Engineer: The target is a thioredoxin-like fold domain-containing protein from a Dehalococcoidia bacterium: MAQRELYLYVVDGCETCQRARARLESCKTIAARGTLVVRSLSEPSTKRPAALVGVPSVMLEGEIIAMGTPDCCAVGALLAAMDRE

The starting binder is an antibody Fv, numbered sequentially along each chain: VH: EVQLQESGPSLVKPSQTLSLTCSVTGDSIRSGLWSWIRKFPGNKLEYMGYIFRSGNALYHPSLKSRISITRDTSKNQHYLQLSSVTTEDTATYYCANFLESYWGEGTLVTVSA VL: DIVLTQSPATLSVTPGDSVSLSCRASQSIDNQLHWYQQKSHESPRLLIKYAKTRESGIPSRFSGSGSGTDFTLSINSVETEDFGMYFCQQNDSWPFTFGGGTKLEIK

Here is the predicted structure of the unmutated complex.
Amino acid sequence: MAQRELYLYVVDGCETCQRARARLESCKTIAARGTLVVRSLSEPSTKRPAALVGVPSVMLEGEIIAMGTPDCCAVGALLAAMDRE
Amino acid sequence: EVQLQESGPSLVKPSQTLSLTCSVTGDSIRSGLWSWIRKFPGNKLEYMGYIFRSGNALYHPSLKSRISITRDTSKNQHYLQLSSVTTEDTATYYCANFLESYWGEGTLVTVSA
Amino acid sequence: DIVLTQSPATLSVTPGDSVSLSCRASQSIDNQLHWYQQKSHESPRLLIKYAKTRESGIPSRFSGSGSGTDFTLSINSVETEDFGMYFCQQNDSWPFTFGGGTKLEIK
């Protein structure tokens, strides 16, 4: 079972980041196919990906696939399509 | 330096499909979101949709039944198709990188009988 | 959809005046608000991102402020090249939306 890692990049005190996290954590289509990993740029140990242009951002395999408050259905559909390969 | 250029017909008849190409030159855009935005007469802007490198796209809900955004990474191009156009689709069409640090020059498309 | 309301619709000024342009969101968008300038026959240019951060190459007379629902673009001592349209844009929630614009014109 390939468990894909979705990275949600955030900063402390970001309301949109909190909404994005809550949306993704509640998304059953994502939970069925992947693991959400929240990374805070406010923590010194977090390395910023070169592709990152703002927060909140969702990254999969080095690509930004959503920004702002994500569309759970669109993210889930992408994961489902990658699993069919 | 990244440059974006729209191309396609400037006149489209009602009920036809509008098809535009965005050509990206300079550096390759491997991250970020490739977008289509249009500006109507009267200066109203609409964010039509965007596409990821992966081919996943997100469309404005009002356009979802008639819009398609696709890409060809080997040509470094992405495409807009808007079907069943009416005169209300007359606008200047722009391609842009997400956060719009790079915008194309824009292309005016007139929908007229 | 999140509605962004810009005011005033038109602002007539003399070069050297300092001005403030307003953008109000129909719900909180935190700092997910960006400002664009569009001069006649040109493509939009990003001025300010994330409410307050000036884009590289943008003159220091441009500044942004606000968070939540109320946002302001300030131009300290307007120059002749500043006349044109100004739009705010949000990327808090899809669909991303633009304000109706403020036209900055010479008095």

Where do they meet?

Analyst: The light chain faces the target's Glu15, Thr16 and Arg19, in a helix, and loops around Gly54 and Thr69. The heavy chain covers the target strand from Glu63 to Met67 and reaches the helical Leu78. Nothing here is made or measured; every structure and outcome is computed. Each trial is compared with the parent sequence, meaning the best design so far.

Engineer: Is light Asp30Asn predicted to bind less well than the starting design?

Analyst: Yes, less well. Asp30, in CDR-L1, lies against target Glu15 and hydrogen-bonds to its backbone. Asparagine would remove a repulsion between like charges, yet the variant has no reliable placement on the target. The carboxylate may be worth more as a hydrogen-bond acceptor than its charge costs.

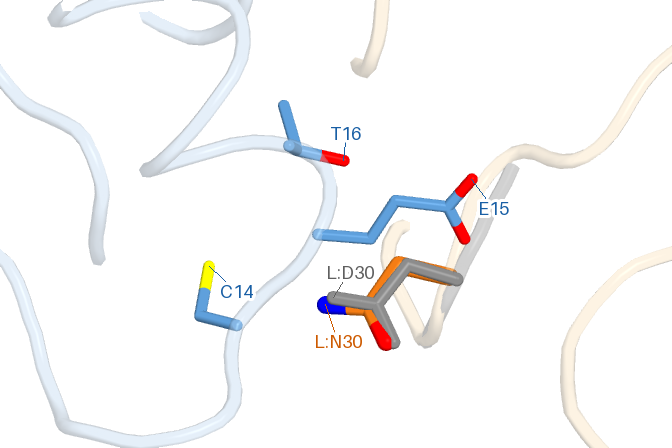
Light Asp30Asn near target Cys14, Glu15 and Thr16, with the old side chain gray, the new one orange and target residues blue. Dashes in these pictures mark polar contacts in a single prediction; some don't hold up in repeat predictions, and the text doesn't count them.

Engineer: Is light Asp92Glu bad news for binding?

Analyst: No, good news: predicted binding rises. Asp92, in CDR-L3, has a salt bridge to target Arg19 and hydrogen bonds to Thr16 and Thr69. Glutamate keeps those partners, rests against Thr16 and bonds to Thr69 through its side chain. The extra reach probably helps, although heavy Ser31 eases away from target Ala51. Glu92 is carried forward.

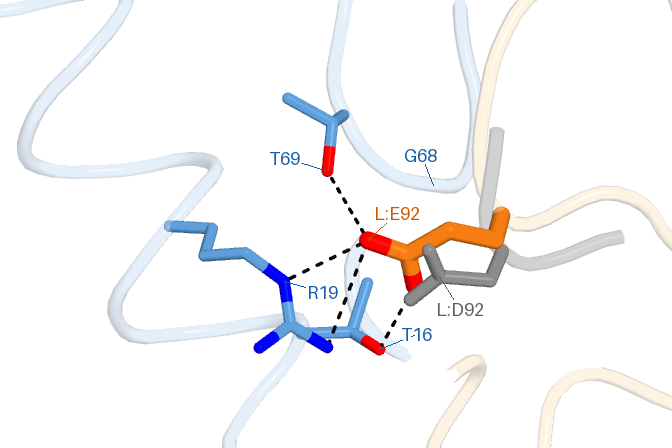
Light Asp92Glu with target Thr16, Arg19, Gly68 and Thr69.

Engineer: Any binding penalty from light Phe96Asn?

Analyst: Yes, a large predicted penalty. Phe96, in CDR-L3, only grazes target Met67, so its contacts hardly explain why the complex becomes uncertain. The ring may support the neighboring binder loops in a way a small amide cannot.

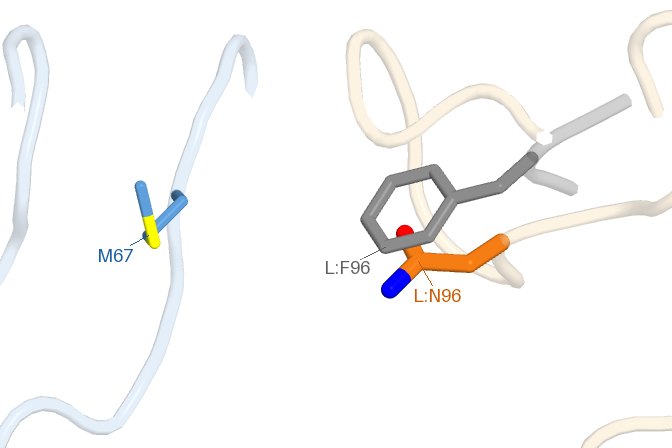
Light Phe96Asn beside target Met67.

Engineer: Does light Gln32Arg represent an improvement?

Analyst: No, a large regression in the prediction, with no dependable pose. Gln32, in CDR-L1, sits against target Thr16 and hydrogen-bonds to the backbone of Val55. Arginine is longer and charged, and probably does not fit that space.

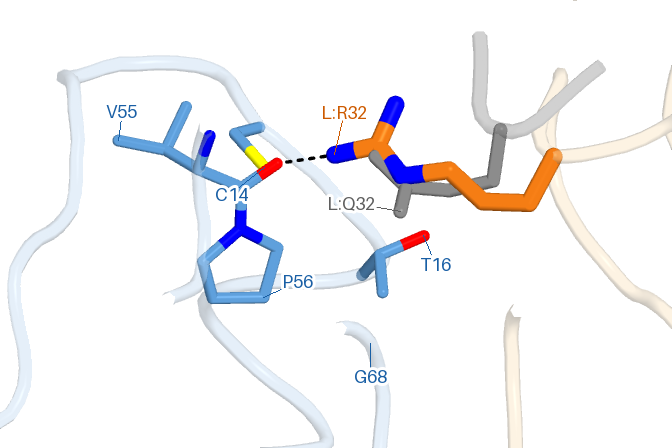
Light Gln32Arg among target Cys14, Thr16, Val55, Pro56 and Gly68.

Engineer: Compared with the parent sequence, does heavy Leu99Phe improve binding?

Analyst: No, predicted binding declines sharply. Leu99, in CDR-H3, makes a hydrophobic contact with target Met67. Phenylalanine is hydrophobic too, but the binder's position becomes unclear, which suggests the rigid ring is the wrong shape here.

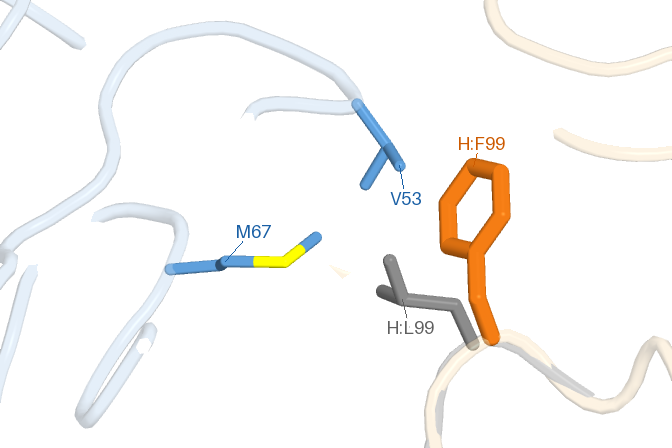
Heavy Leu99Phe with target Val53 and Met67.

Engineer: Does heavy Tyr50Glu bind less well?

Analyst: Yes, it is predicted to, and its pose is uncertain. Heavy Tyr50, in CDR-H2, brushes target Ile65 and Ala66. Those nonpolar side chains offer a carboxylate no partner, and losing the ring may also leave a gap.

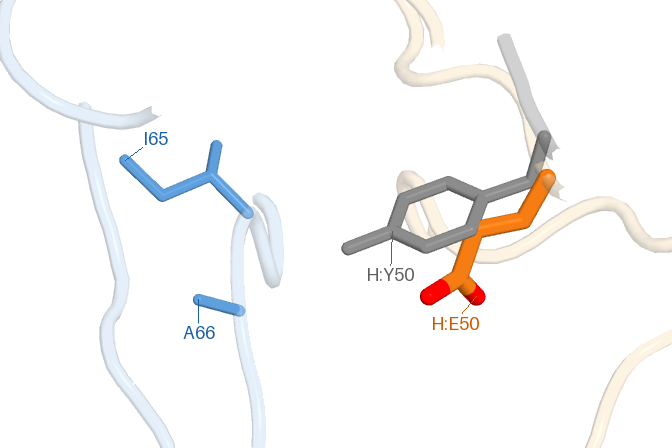
Heavy Tyr50Glu next to target Ile65 and Ala66.

Engineer: Is heavy Phe98Leu bad news?

Analyst: No, modelled binding rises, and Leu98 joins the parent sequence. Both residues at this CDR-H3 position lean on target Met67, but with leucine, heavy Leu33 also meets target Ile64. The smaller side chain may let the surfaces settle closer.

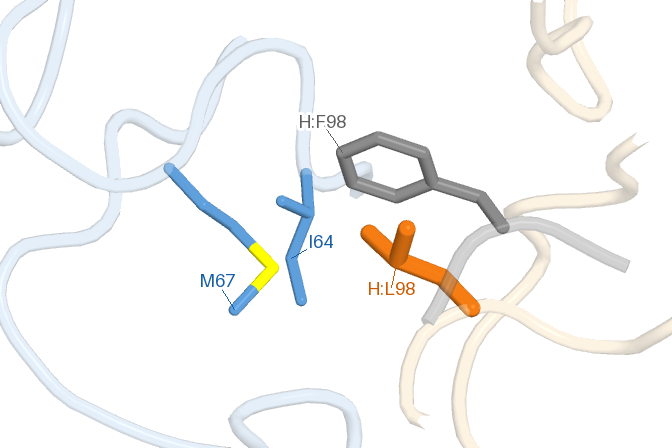
Heavy Phe98Leu with target Ile64 and Met67.

Engineer: Any penalty from heavy Ser31Thr?

Analyst: Yes, a predicted penalty. Ser31, in CDR-H1, skims target Ala51, Val53 and Ile64, whereas threonine holds no lasting contact. Its extra methyl may hinder a close approach, though such faint contacts explain little.

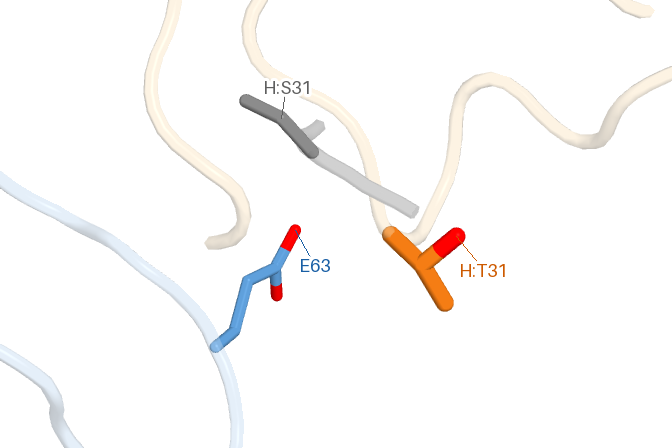
Heavy Ser31Thr near target Glu63, with the old binder laid onto the new pose.

Engineer: Is heavy Arg53Leu an improvement?

Analyst: No, a large predicted regression, with no trustworthy pose. Arg53, in CDR-H2, lies along target Glu63. Leucine removes a positive charge beside that acid, which plausibly accounts for the loss.

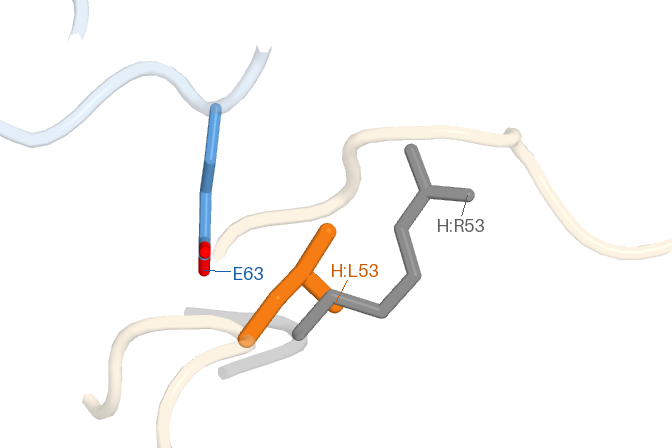
Heavy Arg53Leu beside target Glu63.

Engineer: Against the parent sequence, does heavy Ser54Arg + light Phe96Tyr improve binding?

Analyst: Yes, predicted binding improves, and both edits stay. Ser54, in CDR-H2, has a backbone hydrogen bond to target Glu63; arginine instead forms salt bridges with Glu61 and Glu85 and touches Met82. Light Tyr96 keeps the ring and adds a hydrogen bond to the backbone of target Met67. Heavy Leu33 loses its contact with Ile64. Both edits make chemical sense, but neither can be credited alone.

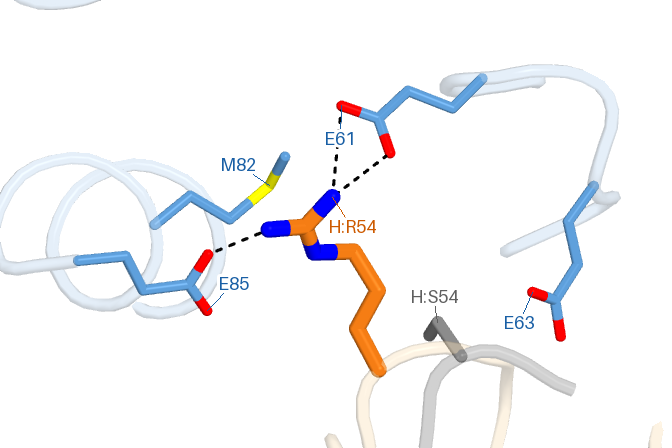
Heavy Ser54Arg with target Glu61, Glu63, Met82 and Glu85.

Engineer: On this parent sequence, does light Asp30Asn bind less well?

Analyst: Yes, far less well in the prediction. Asp30 now hydrogen-bonds to the backbone of both target Glu15 and Thr16, and asparagine again leaves the pose unresolved. Exposed backbone amides at the start of a helix tend to favor a negative charge, which could explain both results.

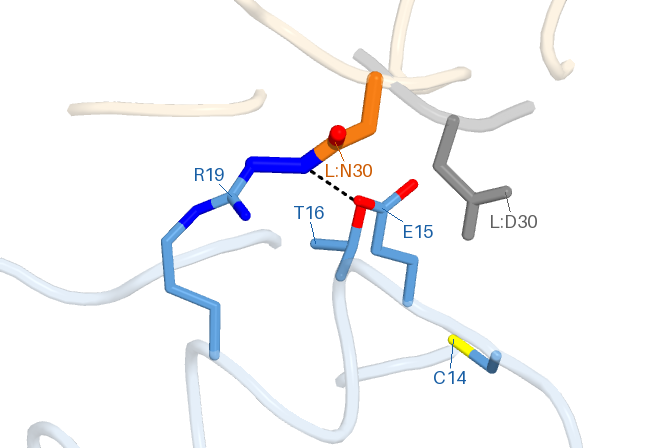
Light Asp30Asn with target Cys14, Glu15, Thr16 and Arg19.

Engineer: Is heavy Phe52Tyr bad news?

Analyst: No, the prediction is about neutral, and the parent sequence stands. Phe52, in CDR-H2, touches target Glu63, Ile65 and Leu78. Tyrosine keeps the hydrophobic contacts but not the one with Glu63, and heavy Arg53 loses a backbone hydrogen bond to that residue. The hydroxyl finds no target partner.

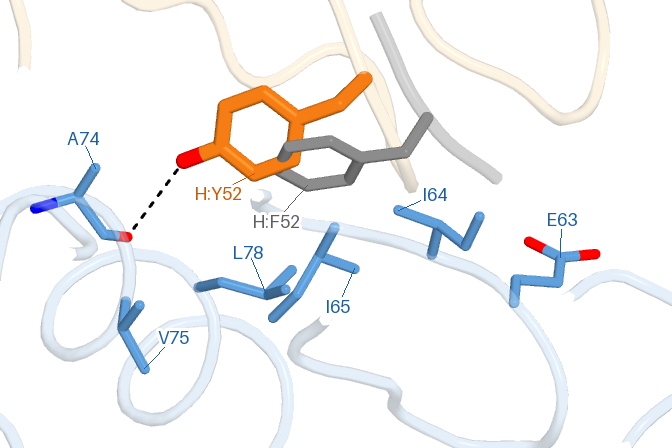
Heavy Phe52Tyr among target Glu63, Ile64, Ile65, Ala74, Val75 and Leu78.

Engineer: Any penalty from heavy Arg54Tyr?

Analyst: Yes, predicted binding falls. Tyrosine manages a hydrogen bond to target Glu61, but gives up the salt bridges to Glu61 and Glu85 and the contact with Met82. This acidic patch appears to prefer a positive charge to a neutral donor.

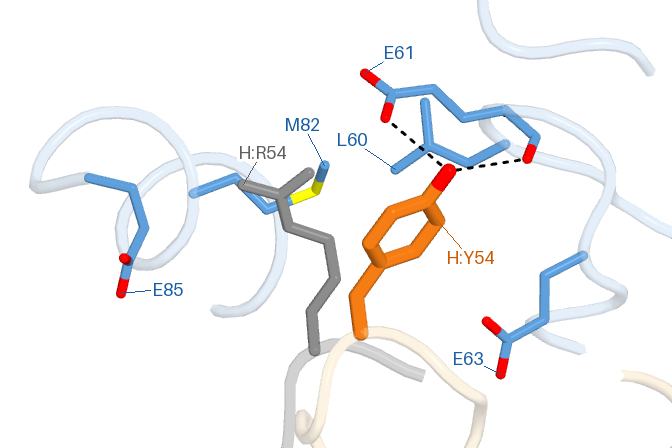
Heavy Arg54Tyr with target Leu60, Glu61, Glu63, Met82 and Glu85.

Engineer: Does heavy Asn56Gln represent an improvement?

Analyst: No, modelled binding is about level, so Asn56 stays. Either amide at this CDR-H2 position rests on target Leu78, and the extra length brings no new interaction.

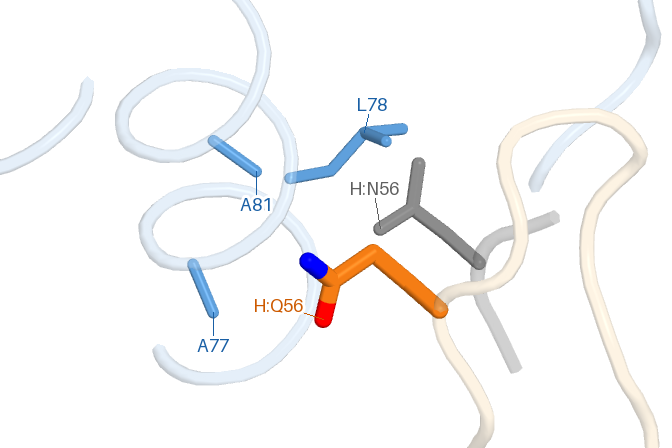
Heavy Asn56Gln near target Ala77, Leu78 and Ala81.

Engineer: Compared with the parent sequence, does light Ile29Tyr + light Tyr50Asn improve binding?

Analyst: No, predicted binding declines steeply, and the pose is in doubt. Ile29, in CDR-L1, is at the fringe of target Thr16 and Arg19, while light Tyr50, in CDR-L2, covers Gly54. A bulky ring at 29 could distort its loop, and asparagine at 50 removes a flat surface suited to glycine. Either or both could be responsible.

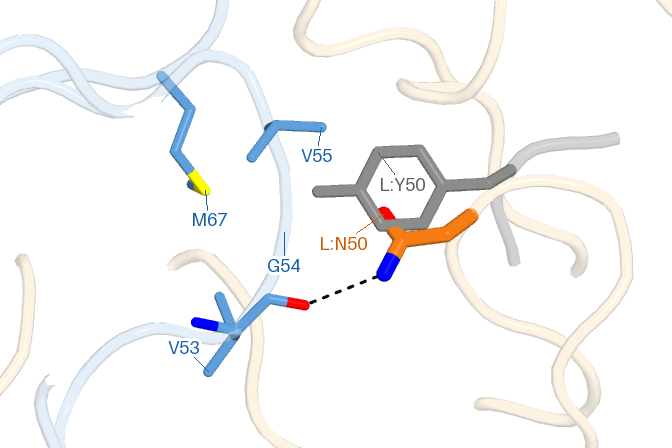
Light Tyr50Asn with target Val53, Gly54, Val55 and Met67.

Engineer: Does heavy Phe52Thr bind less well?

Analyst: No, it is predicted to bind better, and Thr52 is kept. Threonine retains the contact with target Ile65 while giving up Glu63 and Leu78. Heavy Ser31 gains a hydrogen bond to the backbone of Ile64, and heavy Arg54 moves against Glu63, losing its salt bridge to Glu85. Removing the ring seems to make room for the neighbors, which tyrosine would not do.

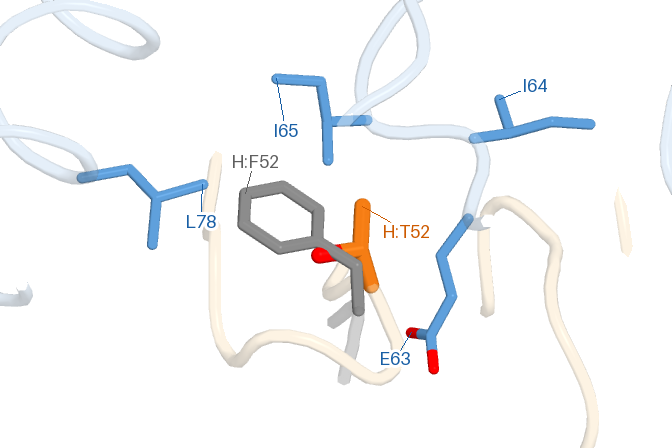
Heavy Phe52Thr with target Glu63, Ile64, Ile65 and Leu78.

Engineer: With this parent sequence, is heavy Arg53Leu bad news?

Analyst: Yes, predicted binding suffers. Arg53 now has a salt bridge to target Glu63. Leucine still touches that residue but cannot pair with its charge, and a new contact between heavy Glu100 and target Val53 does not make up the difference. Both trials of this edit point to charge as the useful feature.

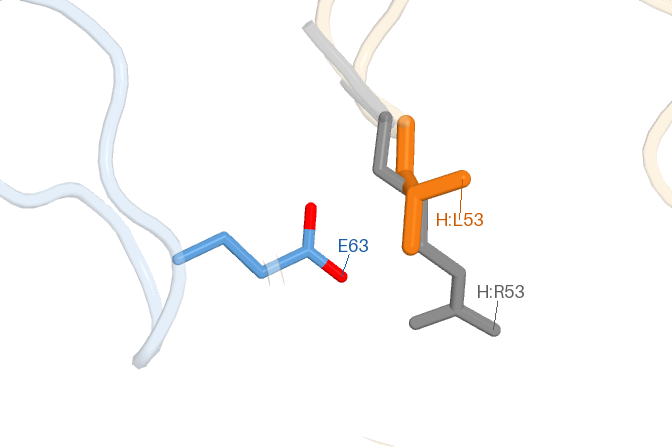
Heavy Arg53Leu against target Glu63.

Engineer: Any penalty from light Glu92Ala?

Analyst: Yes, a computed penalty. Alanine keeps the backbone-to-backbone hydrogen bond with target Thr69, but loses the Arg19 salt bridge and the side-chain bonds to Thr16 and Thr69. Other contacts shift: light Ser28 gains a hydrogen bond to target Glu15, while heavy Ser31 loses its bond to Ile64. The backbone link alone seems unable to replace the acid.

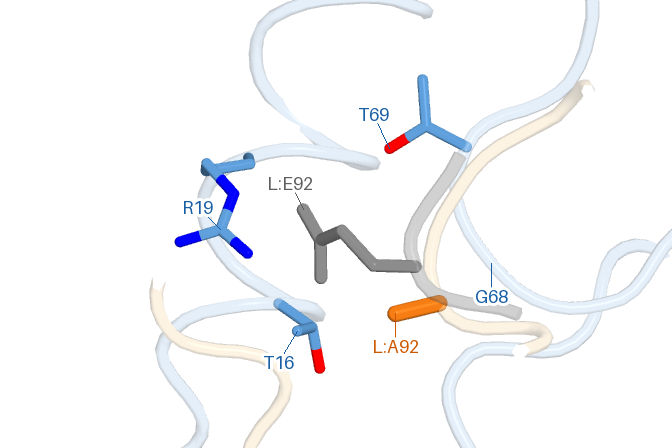
Light Glu92Ala with target Thr16, Arg19, Gly68 and Thr69.

Engineer: Which design is best overall?

Analyst: The one carrying heavy Phe52Thr + Ser54Arg + Phe98Leu and light Asp92Glu + Phe96Tyr. It is predicted to bind far better than the start, with a confidently modelled interface: VH: EVQLQESGPSLVKPSQTLSLTCSVTGDSIRSGLWSWIRKFPGNKLEYMGYITRRGNALYHPSLKSRISITRDTSKNQHYLQLSSVTTEDTATYYCANLLESYWGEGTLVTVSA VL: DIVLTQSPATLSVTPGDSVSLSCRASQSIDNQLHWYQQKSHESPRLLIKYAKTRESGIPSRFSGSGSGTDFTLSINSVETEDFGMYFCQQNESWPYTFGGGTKLEIK

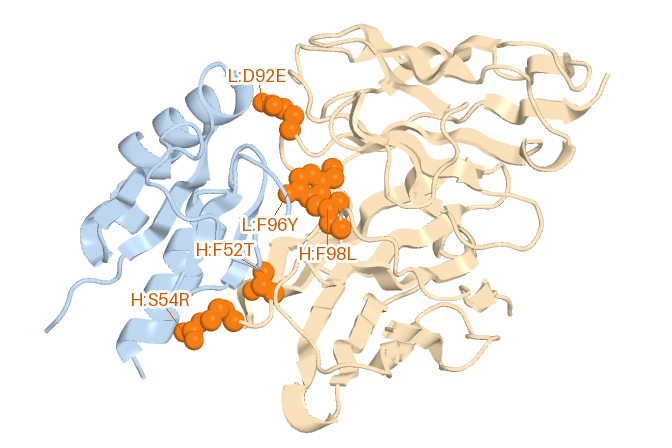
The whole final complex, with the target pale blue, the binder pale orange and the side chains that differ from the start as orange spheres.

Engineer: What does this target want from a binder?

Analyst: The predictions favor matching charges on either side of a snug hydrophobic center. On the light chain, that means glutamate at 92 for target Arg19, Thr16 and Thr69, aspartate at 30 for the backbone of Glu15 and Thr16, and glutamine at 32 for the backbone of Val55. On the heavy chain, it means arginines at 53 and 54 for target Glu63 and Glu61.

In the center, they favor leucines at heavy 98 and 99, by target Met67 and Val53, and an aromatic ring at light 96, where tyrosine can bond to the Met67 backbone. Small residues suit the target strand: threonine at heavy 52 against Ile65, and serine at heavy 31 by the Ile64 backbone. Heavy 56 accepts either amide.

They weigh against neutralizing those charged positions, even light Asp30 beside a like charge, against adding bulk at light 32 or heavy 31 and 99, and against swapping the rings at heavy 50 or light 96 for smaller polar side chains.